# Refining a nanobody against a YbgC/FadM thioesterase

The target is a YbgC/FadM family acyl-CoA thioesterase from Cellvibrionales.

Target sequence: MNDFDMKARVYIEDTDAGGIVYYANYLRFMERARTEFFRRLGYLKPALFNGFQFVVRDVSVRYLKPAFLDDELSISVALIGVSRFAFEMSQEIHRFDERLVIGFVKSVCVEEKNKRLTKMPNKLFELLQSHTIQ

Starting nanobody (numbered sequentially, not by an antibody scheme): QGQLVESGGGLVQPGGSLRLSCADAGSNFGNGFIAWYRQAPGKERELVARIVGDVYIYYADFVKGRFTISRDNAKSTLYLQMNSLKPEDTAMYYCARLAAVGGQLYMYWGQGTRVTVSA

All structures and binding effects here are computed rather than measured, so read them as predictions.

## Candidate 1: L98W

L98W enlarges a CDR3 leucine in the starting nanobody, our current lead, whose pose is too uncertain to assign contacts. The substitution is expected to lower affinity. The variant has no reliable pose either, so contacts cannot explain the loss.

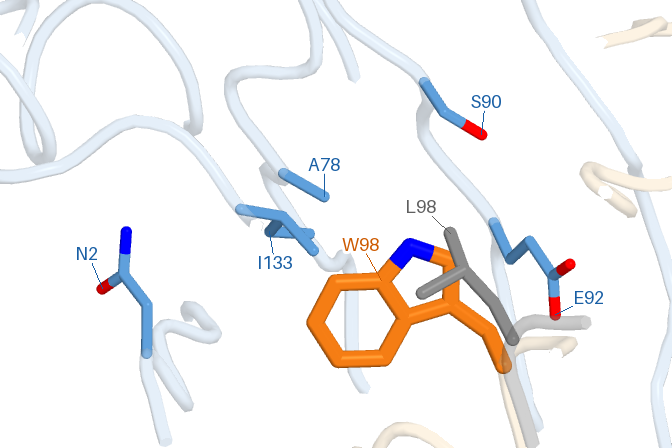
L98W with target N2, A78, S90, E92 and I133, showing the old side chain in gray, the new in orange and target residues in blue. Here and below, any dashes link polar atoms that lie close in one sampled model; a bond that most other predictions lack is treated as absent in the text.

## Candidate 2: R50S+Y106N

R50S+Y106N replaces a charged CDR2 residue and an aromatic CDR3 residue, neither with known partners, with smaller polar ones. The variant gives a predicted affinity loss. Its placement stays uncertain, and neither substitution can be singled out.

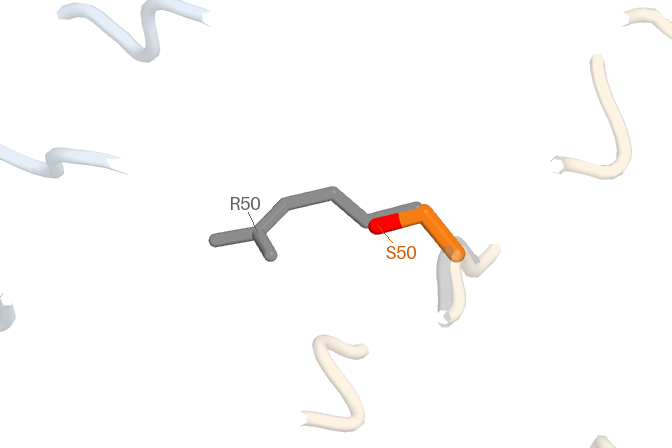
R50S, with the old binder overlaid on the new pose and no target residue near enough to draw.

## Candidate 3: F33Y+Y106E

The binder is changed by F33Y+Y106E, adding a hydroxyl in CDR1 and a negative charge in CDR3. What follows is a predicted impairment of binding, with no dependable contacts to explain it.

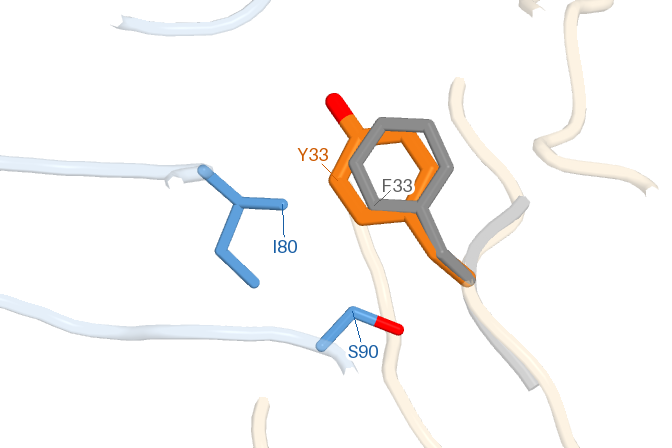
F33Y with target I80 and S90.

## Candidate 4: Y56K+G102Y

Y56K+G102Y trades a CDR2 ring for a flexible cation and puts a ring in place of a CDR3 glycine. For this binder, the pair is predicted to hinder binding. The pose is too doubtful to suggest why.

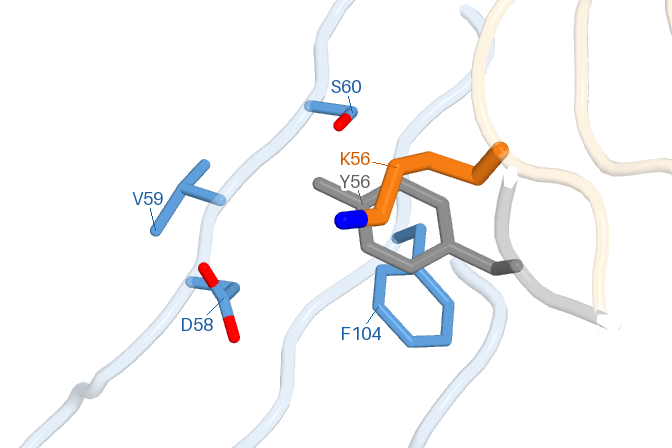
Y56K with target D58, V59, S60 and F104.

## Candidate 5: R50H

R50H turns the CDR2 arginine into a shorter, mostly neutral histidine. In this variant, the modeled interaction is weakened. Arginine is preferred here, though no trustworthy pose shows the reason.

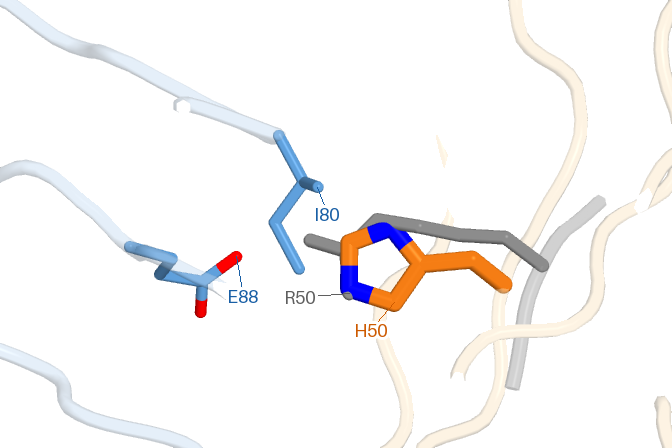
R50H with target I80 and E88.

## Candidate 6: G32I+R50Y

G32I+R50Y adds a branched side chain to CDR1 and makes binder position 50 aromatic. With both in place, the target is predicted to be engaged worse than by the current lead. The interface remains unresolved.

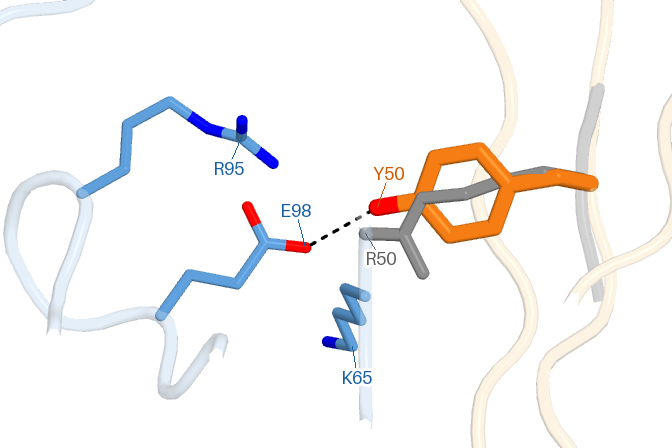
R50Y with target K65, R95 and E98, the old binder overlaid on the new pose.

## Candidate 7: N31Y+G103R

N31Y+G103R brings a ring into CDR1 and a long cation into CDR3. Together they are expected to lower affinity. Without a settled pose, the cause is open.

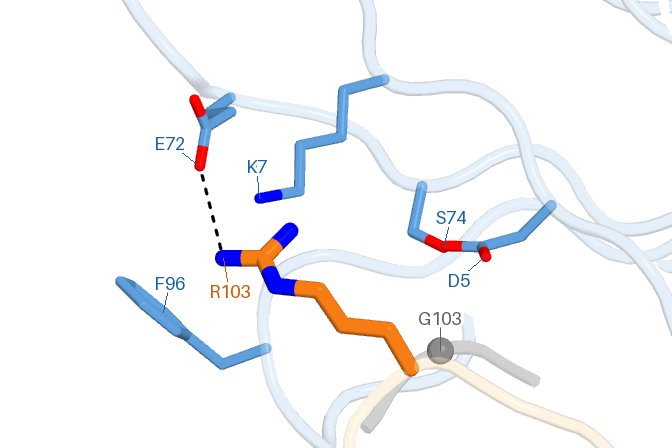
G103R with target D5, K7, E72, S74 and F96.

## Candidate 8: L105G

L105G removes a hydrophobic CDR3 side chain. The result is a predicted affinity loss. Glycine may loosen the loop or give up useful surface, but no reliable contacts support either idea.

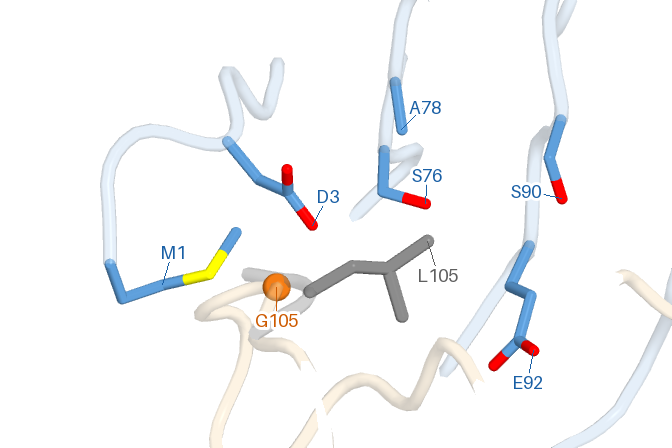
L105G with target S76, A78, S90 and E92.

## Candidate 9: V52L+G103A

V52L+G103A adds one carbon each to a CDR2 and a CDR3 residue. The computed consequence is impaired binding, again without an interpretable pose. The starting nanobody remains the current lead.

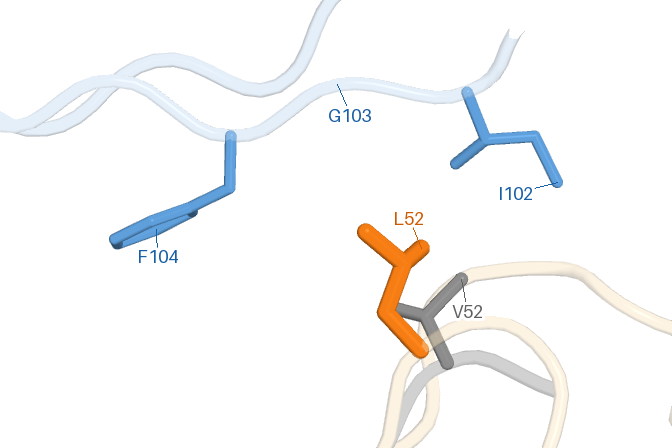
V52L with target I102, G103 and F104, the old binder overlaid on the new pose.

## Candidate 10: Y56W+Q104V

Y56W+Q104V enlarges a CDR2 aromatic and replaces a polar CDR3 residue with valine. Neither old residue has assignable contacts. The pair is predicted to help binding greatly, and this candidate becomes the current lead.

The nanobody now has a well-defined pose. Its W56 rests against target strand residues D58, S60 and F104, while its V104 lies against target D3, F4 and D5. The broad indole and compact valine may anchor two separate patches, though their contributions cannot be separated.

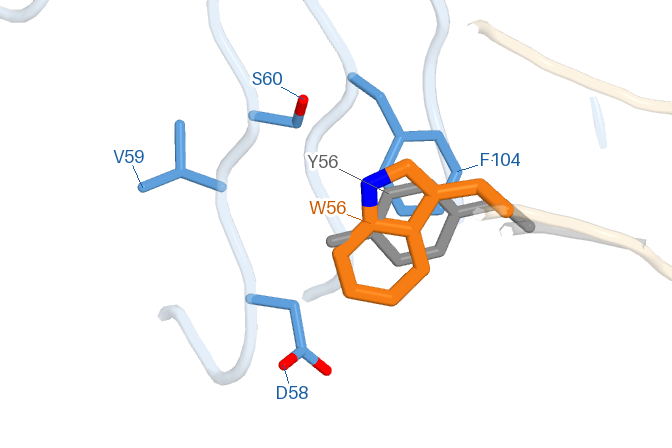
Y56W with target D58, V59, S60 and F104.

## Candidate 11: F29R+N31L

F29R+N31L alters CDR1, where F29 grazes target R99 and N31 sits against target R62. In this variant, the predicted interaction weakens, and the current lead stays.

Binder R29 still only brushes R99, and L31 makes marginal contact with target R62, R99 and I102. An added positive charge near target arginines, or looser packing on R62, could be responsible.

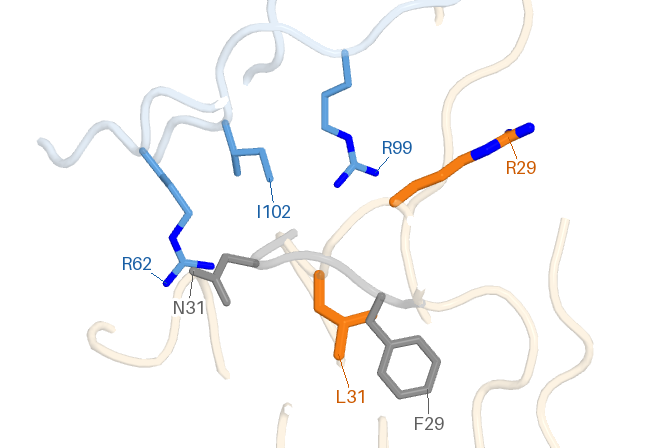
F29R+N31L with target R62, R99 and I102.

## Candidate 12: N31Y+V55K

N31Y+V55K changes binder N31, which contacts target R62, and CDR2 residue V55, which has no consistent partner. With both in place, the target is predicted to be engaged better than by the current lead, so both are carried forward.

Binder Y31 keeps the R62 contact, K55 finds no lasting partner, and R50 stops packing against target I80. An aromatic face suits arginine's flat, charged group, which may explain the gain, although lysine could contribute indirectly. N31Y also appeared in candidate 7, so its companions and background seem to matter.

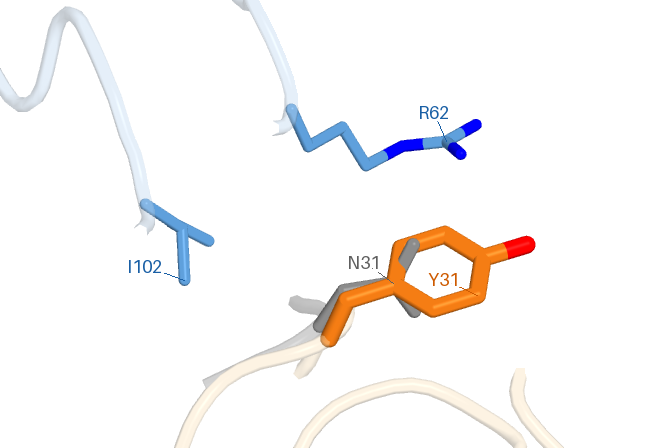
N31Y with target R62 and I102.

## Candidate 13: Y31L+W56Y

Y31L+W56Y replaces two binder aromatics. Y31 leans on target R62, and W56 covers target D58, S60 and F104, with a hydrogen bond to S60. The pair is expected to lower affinity and is not kept.

Binder L31 meets target R62, L64 and I102. Y56 retains S60 and F104 but loses D58 and the hydrogen bond. Since leucine still packs, the missing indole is the likelier cause, though it is not tested alone.

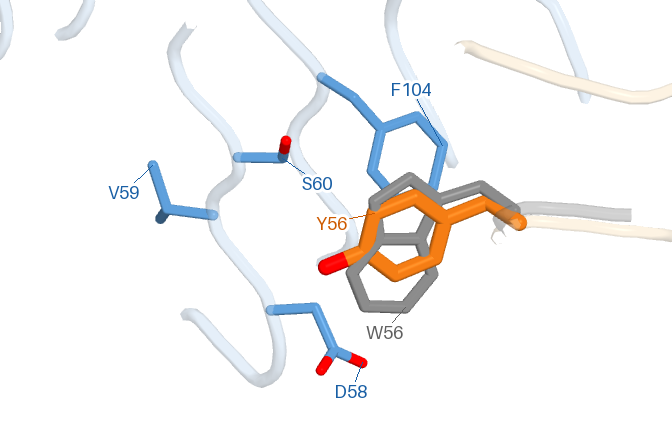
W56Y with target D58, V59, S60 and F104.

## Candidate 14: F33T+R50T

F33T+R50T shortens binder F33, which sits on target I80, and R50, which forms a salt bridge with target E88. Predicted affinity is roughly at parity, and the current lead stays.

Binder T33 only skims target S90 and I102, and T50 skims target F104. Binder W56 loses its packing with target D58 and F104, as does L98 with target I133. However, binder Y37 gains a hydrogen bond to the I80 backbone, and L47 settles against I80 and E88. These new contacts plausibly offset the losses.

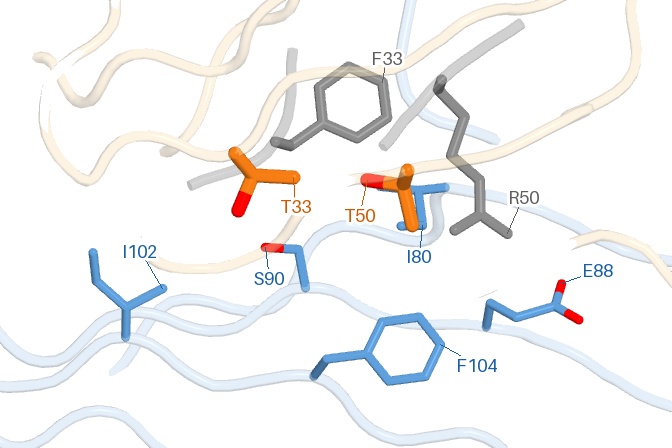
F33T+R50T with target I80, E88, S90, I102 and F104.

## Candidate 15: Y31D

The binder is changed by Y31D, swapping the ring that lies on target R62 for a carboxylate. Essentially no net effect on binding is predicted, so tyrosine stays.

Binder D31 forms a salt bridge with R62 and packs against both it and target I102. Charge pairing appears to serve this arginine about as well as aromatic packing.

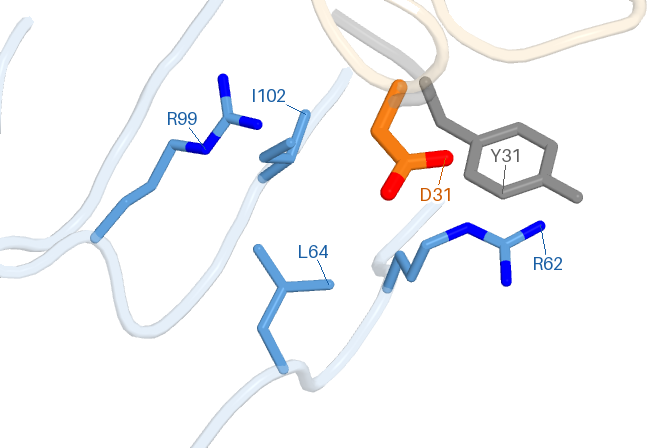
Y31D with target R62, L64, R99 and I102.

## Candidate 16: L98Y

L98Y replaces the CDR3 leucine that contacts target I133. For this binder, it is predicted to hinder binding severely, and leucine is retained.

The nanobody can no longer be placed with confidence, so there are no new contacts to read. Together with L98W, the result suggests that this position has little room for a large, rigid ring.

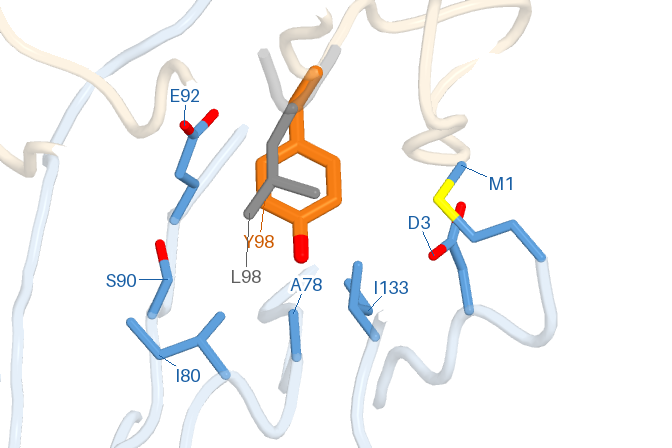
L98Y with target A78, I80, S90, E92 and I133.

## Candidate 17: G53M

G53M adds a side chain at a CDR2 glycine with no persistent target contact. In this variant, the modeled interaction is strengthened, making it the current lead.

Binder M53 reaches target S60, V61, R62 and I102. Flexible, nonpolar methionine probably fills unused space between the patches held by binder W56 and Y31. Because it is the only change, the predicted gain belongs to this substitution.

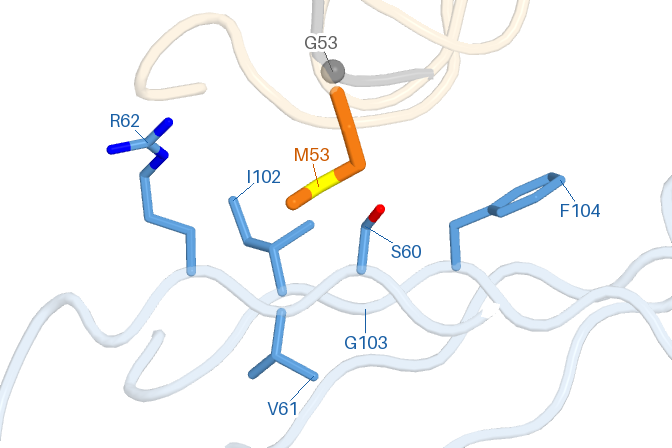
G53M with target S60, V61, R62 and I102.

## The best design

Candidate 17 ranks highest, carrying N31Y+G53M+V55K+Y56W+Q104V. It is predicted to bind far better than the starting nanobody, through a confidently modeled interface.

Final sequence: QGQLVESGGGLVQPGGSLRLSCADAGSNFGYGFIAWYRQAPGKERELVARIVMDKWIYYADFVKGRFTISRDNAKSTLYLQMNSLKPEDTAMYYCARLAAVGGVLYMYWGQGTRVTVSA

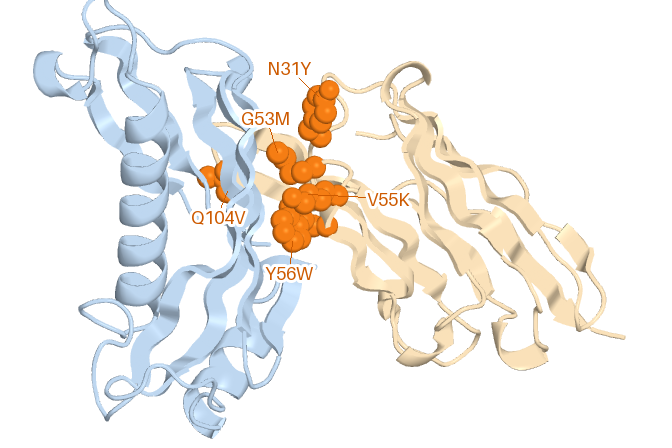
The final complex, with the target in pale blue, the binder in pale orange and side chains that differ from the start as orange spheres.

## What this target wants from a binder

The predictions favor broad packing across the target's strands. CDR2 supplies much of it, with tryptophan at 56 over target D58, S60 and F104, methionine at 53 against target S60 to R62 and I102, and valine at 52 on target F104. At binder position 31, tyrosine and aspartate suit target R62 about equally. Binder K55 is retained without a demonstrated role.

In CDR3, the favored design uses nonaromatic, hydrophobic side chains: V104 on target D3 to D5, L105 on target S76, A78 and E92, A100 on target H94, and L98 and M107 on target I133. Binder M107 and framework W109 also meet target Q134. Binder V104 and W56 arrived together, so their large predicted benefit belongs to the pair.

Binder F33 and R50 complement target I80 and E88 with a ring and a positive charge. They appear replaceable together by threonines when other contacts compensate, although every candidate that replaced R50 in the starting nanobody fared worse.

Above all, the predictions disfavor large aromatics at binder position 98. They also argue against glycine at 105 and, less directly because the substitutions were paired, against giving up the indole at 56.